Replacements in a nanobody against a Lutibacter DUF4252 protein

The target was a DUF4252 domain-containing protein from Lutibacter.

Target sequence: MKIVALFFLTIAFLTSNPTLDAVRKEFPNITSEAQADDFIAGLSNSNTAEAKGYIAAMNFMKSRFVGFPFTKLKYFKLGKNQLDEVIANNPKNLEMRYIRYLMQKQIPDFLGYHQNIDEDFKAIIAGFKKYDLATSLKIKIVSNMLLVDNLTETEKSELNKLKQNL

Starting nanobody, numbered sequentially along the chain: DVQLVESGGGSVQAGGSLRLSCAASGRTYNIFARAWFRQAPGKEREFVVAIFAAFGYTSYADSVKGRFTISVDNAKDTVYLQMNSLKPEDTAVYYCAASRGFTVREGYLDYWGLGTQVTVSS

This is the structural model for those sequences.
């Protein structure tokens, strides 16, 4: 009596989006509106916080590629509102706080979007080592934060310590 | 696609004035912000001033506030830097720069001029 062993094929739910992997690699180096729109389109079928946060980032970046000033402001406001909503609904998502930190550190004061810089920075410093994210991506994120040209000496020191401990 | 050319540099005694110009040519319709940076010998390049003319917003470094004034001639695609009450510490190569976006941080500026020397003697 031969027992046929049926192996259960466990279909692992795919947790990665190929478009998410690609935008993580390219951000913040977006070079055209078309590239940003392609990323938005590829992320729009996902309901994850990460997909929504990178859509917000692409909308921020689109302001660079349009000529009309109030259209630039429209994209800024769209990205701001989307990113703030994602973080409000996912306050422990440190990758989204990183995106907001980059945006708030780099925009001019008259846009009134600087309120969360210290909050987001402290959350990243405190939690990033144990955060559930690929180590190579964590190193890239901290390296992108180190490229911000208005870092204080304390911020530089804390980021370098974090990078060394990843 | 965009070229920036500075002019108006030179030598002046402390307390004097100079006016720098930065003419933009090429595909200038995408330029949103204009800025001046400077680099003194042996120092890193530093922010001086930015203008977002479409919003009527200017931002000056603390070291130049009240002495320097930025202005724009949109018809000529030219920005000006009026430098008054000059000090020896203002001696530097002055660079104009431009951005297509909201940020005027050095690493995010899209276009740079070659620079013009300003020398302020004691």
């Amino acid at each position: 009596m031969k027992i046929v062993a049926l192996f259960f094929l466990t279909i692992a739910f795919l947790t990665s989006n190929p478009t998410l992997d690609a935008v993580r690699k390219e951000f913040p180096n977006i070079t055209s509106e078309a590239q940003a729109d392609d990323f938005i389109a590829g992320l729009s079928n996902s309901n994850t916080a990460e997909a929504k946060g990178y859509i917000a980032a692409m909308n921020f970046m689109k302001s660079r590629f349009v000529g009309f000033p109030f259209t630039k402001l429209k994209y800024f406001k769209l990205g701001k509102n989307q990113l703030d909503e994602v973080i409000a609904n996912n306050p422990k998502n440190l990758e989204m706080r990183y995106i907001r930190y980059l945006m708030q550190k780099q925009i001019p004061d008259f846009l009134g979007y600087h309120q969360n810089i210290d909050e987001d920075f402290k959350a990243i410093i405190a939690g990033f080592k144990k955060y559930d994210l690929a180590t190579s991506l964590k190193i890239k994120i901290v390296s992108n934060m180190l490229l911000v040209d208005n870092l204080t000496e304390t911020e530089k020191s804390e980021l370098n310590k974090l990078k060394q401990n990843l | 696609d965009v070229q920036l050319v500075e002019s108006g540099g030179g030598s002046v005694q402390a307390g004097g004035s100079l006016r720098l110009s930065c003419a933009a040519s090429g595909r200038t319709y995408n330029i949103f912000a204009r800025a001046w940076f400077r680099q003194a010998p042996g120092k890193e390049r530093e922010f001086v001033v930015a203008i977002f003319a479409a919003f009527g917003y200017t931002s000056y470094a603390d070291s130049v506030k009240g002495r320097f004034t930025i202005s724009v001639d949109n018809a000529k695609d030219t920005v000006y830097l009026q430098m008054n009450s000059l000090k020896p510490e203002d001696t530097a190569v002055y660079y104009c720069a431009a951005s297509r976006g909201f940020t005027v941080r050095e690493g995010y500026l899209d276009y740079w001029g070659l620079g013009t020397q300003v020398t302020v003697s004691s």

All structures and binding effects described here were computed, not measured.

The first variant changed the binder's aspartate 110 to methionine, in CDR3. Judged against the starting design, it conferred diminished predicted binding. Asp110 had formed a salt bridge with the target's Arg64, which a neutral methionine cannot make. Losing that charge pair was a plausible cause, although the variant could not be placed reliably on the target. The starting design remained the incumbent, the best so far.

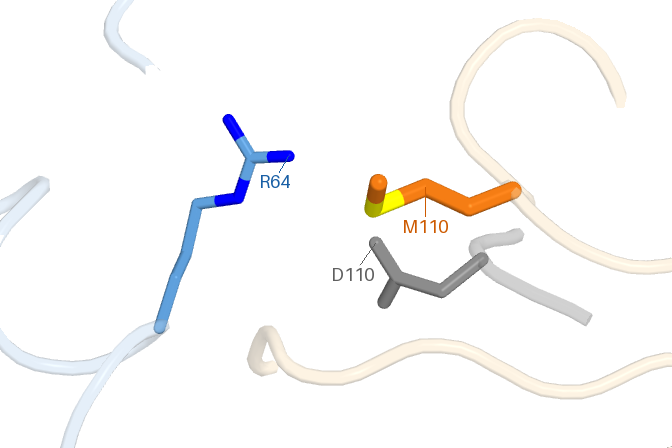
Aspartate 110 to methionine beside target Arg64, with the old side chain gray, the new one orange and the target blue. The close-ups each come from a single predicted structure, whose polar contacts are dashed; the text counts only contacts that most of the models share.

Weaker binding was computed for phenylalanine 102 to leucine, also in CDR3. The ring had nestled among the target's Ser63, Lys72, Leu73, Phe76, Pro108 and Leu111. No dependable pose emerged, but leucine, though hydrophobic, may have been too small or the wrong shape for this largely nonpolar pocket. Phe102 stayed.

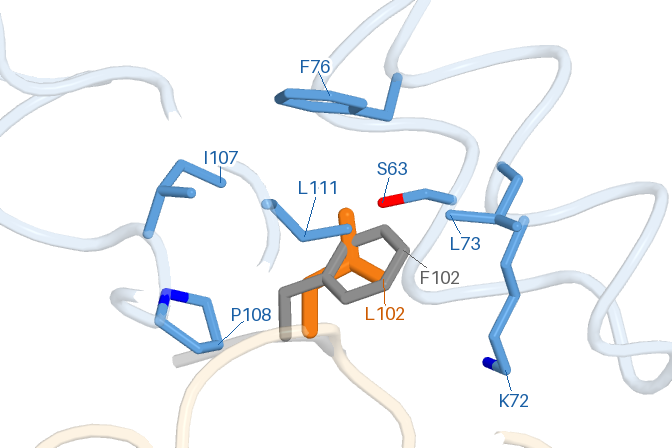
Phenylalanine 102 to leucine among target Ser63, Lys72, Leu73, Phe76 and Leu111.

Glycine 107 to arginine, in CDR3, made for a far better predicted binder. Glycine had only grazed the target's Asp149, whereas arginine lay against its Leu147, suggesting a gain from packing a long side chain. Elsewhere, the binder's Phe102 reached target Phe110, and its Arg100 no longer sat close to the like charge of target Arg64. This variant became the incumbent.

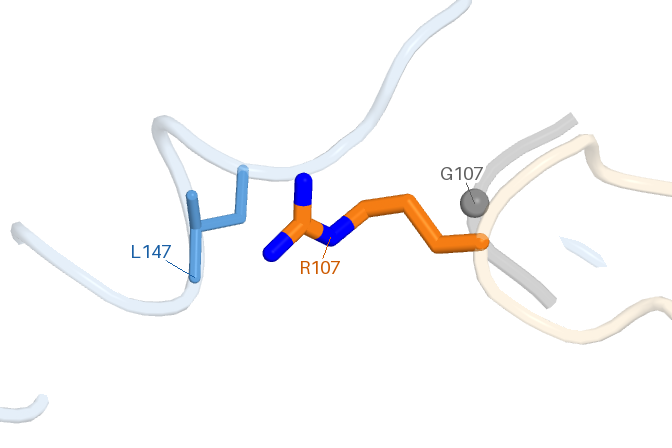
Glycine 107 to arginine beside target Leu147.

The next variant combined phenylalanine 102 to arginine with glutamate 106 to serine, both in CDR3, and conferred greatly diminished predicted binding. Glu106 had made a backbone hydrogen bond with target Asp149, despite their shared negative charge. Putting a charged arginine into the pocket held by Phe102 was probably costly, but the pose was uncertain and the two effects could not be separated. Neither replacement was kept.

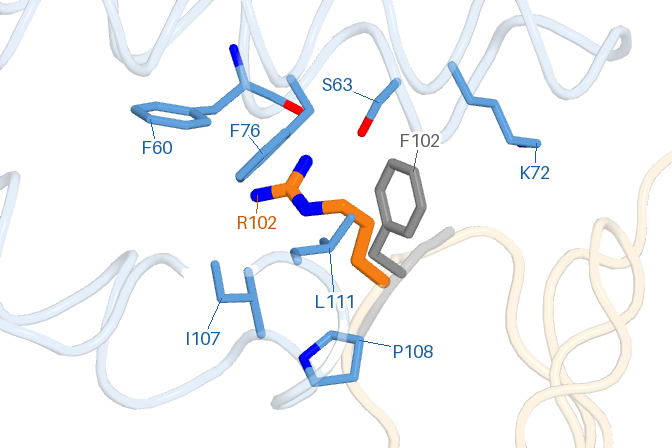
Phenylalanine 102 to arginine, laid onto the earlier design's pose, among target Phe60, Lys72, Phe76 and Leu111.

For phenylalanine 32 to leucine, in CDR1, the computation gave tighter binding. Leucine rested on the target's Pro69 and Lys72 just as the ring had, and the binder's Asn30 gained hydrogen bonds to Lys72. The smaller side chain may have let the loop settle more favorably. Although Phe102 lost contact with target Pro108, and Arg100 again neared the charge of target Arg64, Leu32 was carried forward.

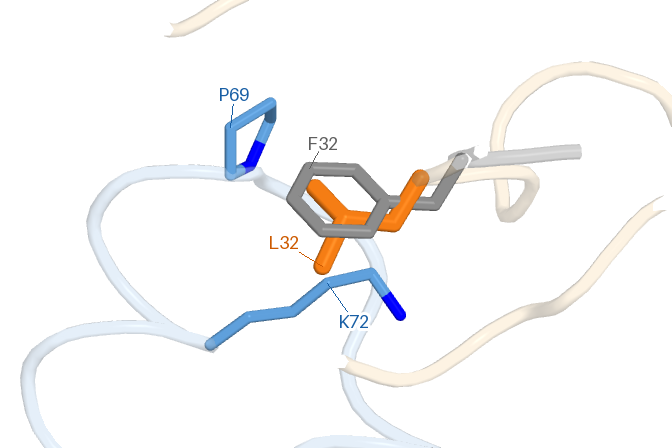
Phenylalanine 32 to leucine against target Pro69 and Lys72.

Arginine 105 to tryptophan, in CDR3, made for an essentially unchanged binder in the prediction. Arginine had offered a salt bridge to target Asp149 and a hydrogen bond to the backbone of target Lys105. Tryptophan instead packed against the target's Lys105, Gln106, Val148 and Asp149, while the binder's Asn30 lost a hydrogen bond. Added packing apparently balanced the lost polar contacts, and Arg105 was retained.

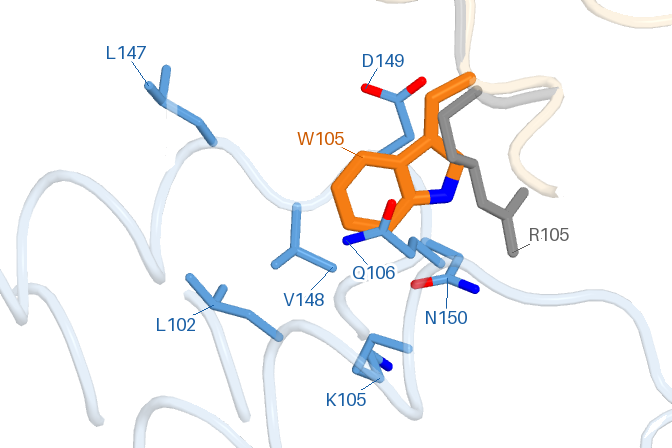
Arginine 105 to tryptophan near target Lys105, Gln106, Val148 and Asp149.

Judged against the incumbent, tyrosine 57 to glycine, in CDR2, conferred sharply diminished modelled binding. Tyrosine had leaned on target Phe110, which glycine scarcely reached, and the binder's Phe102 also lost touch with that ring. Uncovering this hydrophobic surface, perhaps while loosening the loop, could explain the loss. Tyr57 stayed.

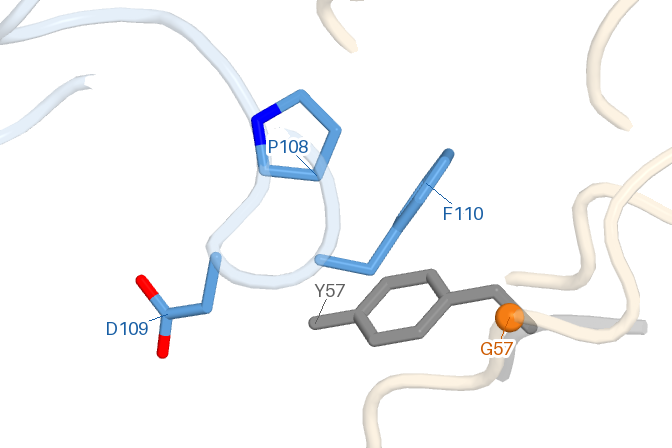
Tyrosine 57 to glycine near target Pro108, Asp109 and Phe110.

Much weaker binding was computed for phenylalanine 102 to proline, and the incumbent stood. There was no trustworthy pose to inspect, but proline constrains the backbone and cannot reach as far as the ring had toward the target's Leu73, Phe76 and Leu111. Together with the leucine and arginine variants, this suggested a pocket suited to a large aromatic side chain.

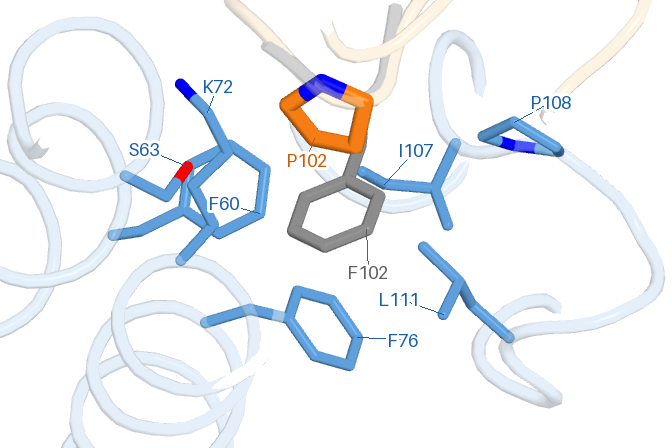
Phenylalanine 102 to proline among target Phe60, Lys72, Phe76 and Leu111.

Threonine 103 to serine with tyrosine 108 to tryptophan, both in CDR3, made for a better predicted binder. Serine kept threonine's hydrogen bond to the backbone of target Gln106 but gave up its packing there. Tyr108 had packed only against Gln106, whereas tryptophan hydrogen-bonded to it and spread across the target's Pro28, Met61 and Arg64. The broader ring offered a possible explanation, though neither replacement was tested alone. Both entered the incumbent, even with the binder's Glu106 again near the like charge of target Asp149.

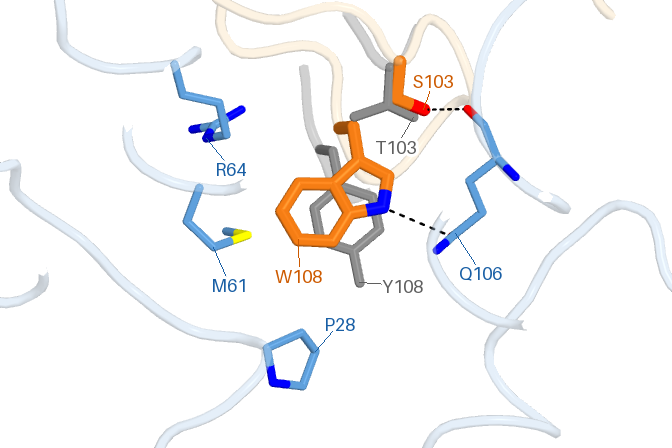
Tyrosine 108 to tryptophan and threonine 103 to serine, with target Pro28, Met61, Arg64 and Gln106.

Tyrosine 57 to methionine conferred no appreciable change in predicted binding. Methionine covered target Phe110 as tyrosine had. Read alongside the glycine variant, this implied that the position needed hydrophobic bulk, but not necessarily a ring or a hydroxyl. The incumbent kept Tyr57.

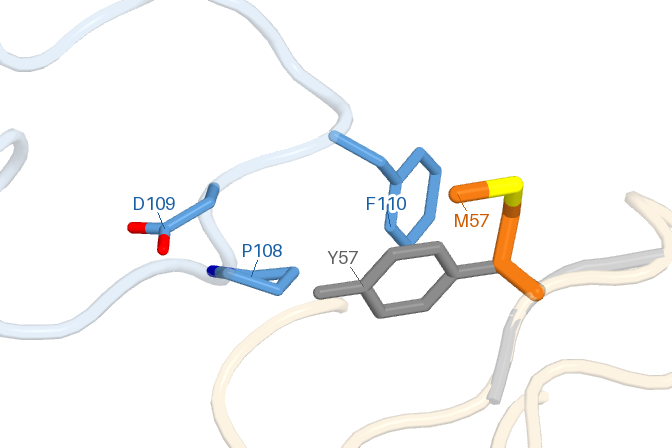
Tyrosine 57 to methionine near target Pro108, Asp109 and Phe110.

For leucine 32 to glutamate in CDR1, paired with glycine 101 to phenylalanine in CDR3, the computed binding was far weaker. Glutamate still touched target Lys72, without forming a salt bridge, and lost Pro69. Phe101 pressed against target Arg64 and Ile107, where glycine had only brushed Arg64. Meanwhile, the binder's Phe55 left target Pro69, its Phe102 left Phe110, and its Arg105 lost the salt bridge to Asp149. Either the new charge or the new bulk might have shifted the loops, and both were discarded.

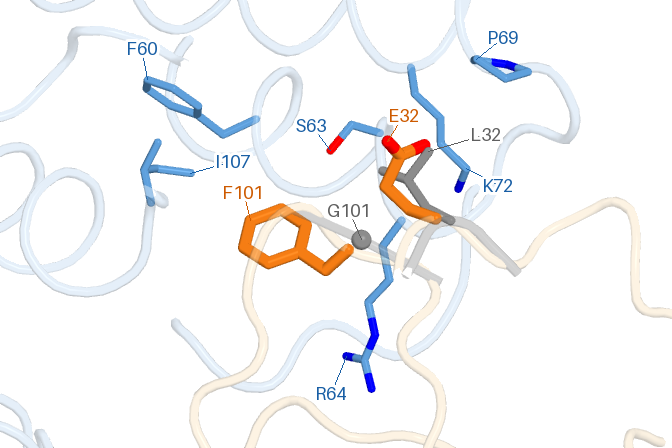
Glycine 101 to phenylalanine and leucine 32 to glutamate, with target Arg64, Pro69, Lys72 and Ile107.

Leucine 32 to tryptophan made for a far worse predicted binder and was dropped. Leucine had fitted against target Pro69 and Lys72, but the tryptophan variant found no reliable placement. Since leucine had also outdone phenylalanine, space here was probably limited.

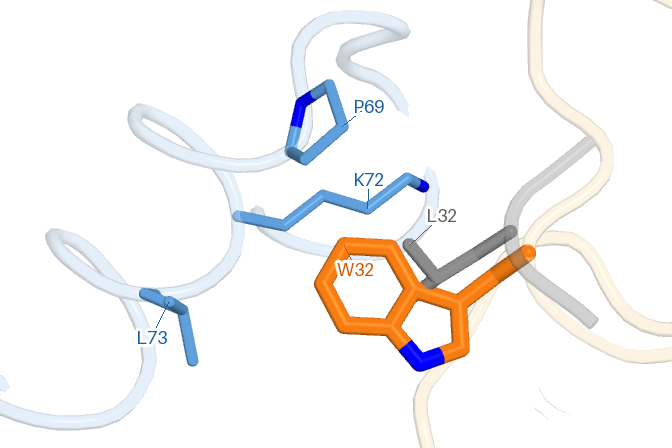
Leucine 32 to tryptophan near target Pro69, Lys72 and Leu73.

Compared with the incumbent, phenylalanine 52 to isoleucine, in CDR2, left modelled binding about the same. Isoleucine held on to target Phe110 but lost Pro108, and the binder's Phe102 lost target Ser63. New packing of the binder's Phe55 on target Phe70, and of its Trp108 on Gln106, may have compensated. Phe52 was retained.

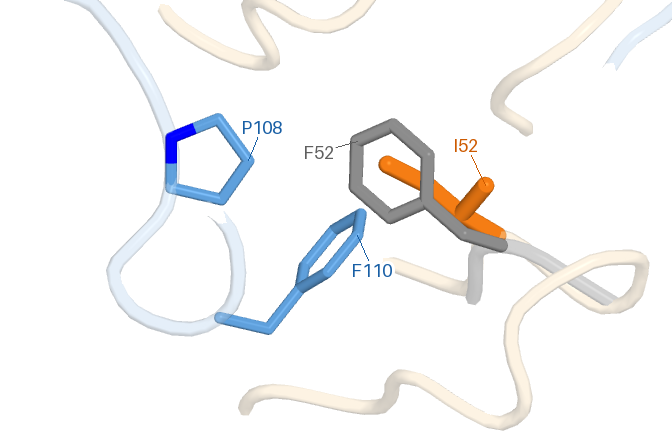
Phenylalanine 52 to isoleucine beside target Pro108 and Phe110.

Weaker binding was computed for phenylalanine 55 to tryptophan in CDR2 together with arginine 107 to lysine in CDR3. Tryptophan kept contact with target Leu73 and Phe110 but lost Pro69. Lysine preserved the positive charge yet merely skimmed target Leu147, and the binder's Asn30 lost a hydrogen bond to Lys72. Either replacement could have been responsible, and neither was adopted.

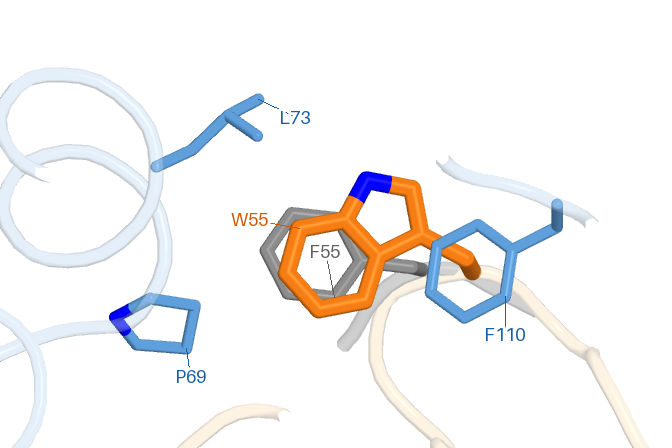
Phenylalanine 55 to tryptophan near target Pro69, Leu73 and Phe110.

Tyrosine 29 to serine in CDR1, with arginine 107 to serine, made for a worse predicted binder. Position 29 hardly met target Gly67 before or after. Ser107 lacked arginine's packing against target Leu147, and the binder's Arg105 lost its salt bridge to Asp149. The contacts pointed toward position 107, though the paired change could not establish that. The incumbent stood.

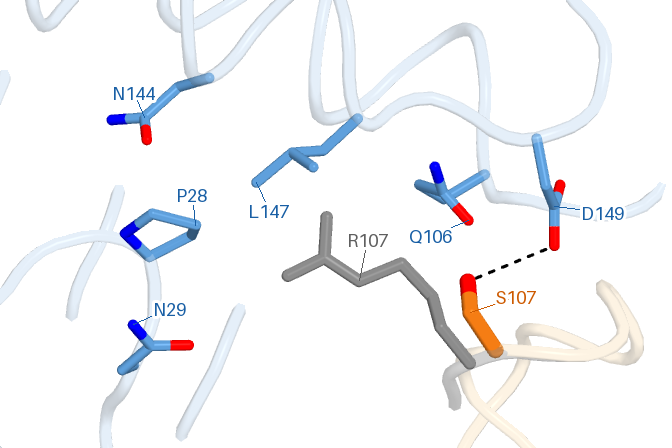
Arginine 107 to serine near target Pro28, Leu147 and Asp149.

The best design overall carried Leu32, Ser103, Arg107 and Trp108. It was predicted to bind far better than the start, with a confidently modelled interface.

Final sequence: DVQLVESGGGSVQAGGSLRLSCAASGRTYNILARAWFRQAPGKEREFVVAIFAAFGYTSYADSVKGRFTISVDNAKDTVYLQMNSLKPEDTAVYYCAASRGFSVRERWLDYWGLGTQVTVSS

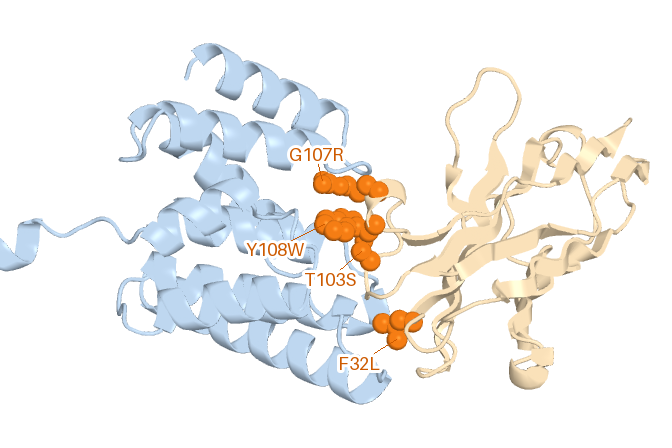
The whole final complex, with the target pale blue, the binder pale orange and the side chains that differ from the start as orange spheres.

The predictions favored a hydrophobic core, with the binder's Phe102 seated among target Leu73, Phe76 and Leu111, and its Phe52, Phe55 and Tyr57 gathered around target Phe110. Isoleucine at 52 or methionine at 57 served about equally well. Around that core, they favored a modest leucine at 32 against target Pro69 and Lys72, arginine at 107 reaching Leu147, and, as a pair, serine at 103 with tryptophan at 108 by Gln106. Aspartate at 110 suited target Arg64, while binder position 105 accepted either arginine's polar contacts or tryptophan's packing.

The predictions argued against giving up the ring at 102, the side chain at 57 or the charge at 110, and against a large ring at 32. Glutamate at 32, bulk at 101, tryptophan at 55 and lysine or serine at 107 also appeared in weaker predicted binders, but only alongside other replacements, so the case against each was less certain.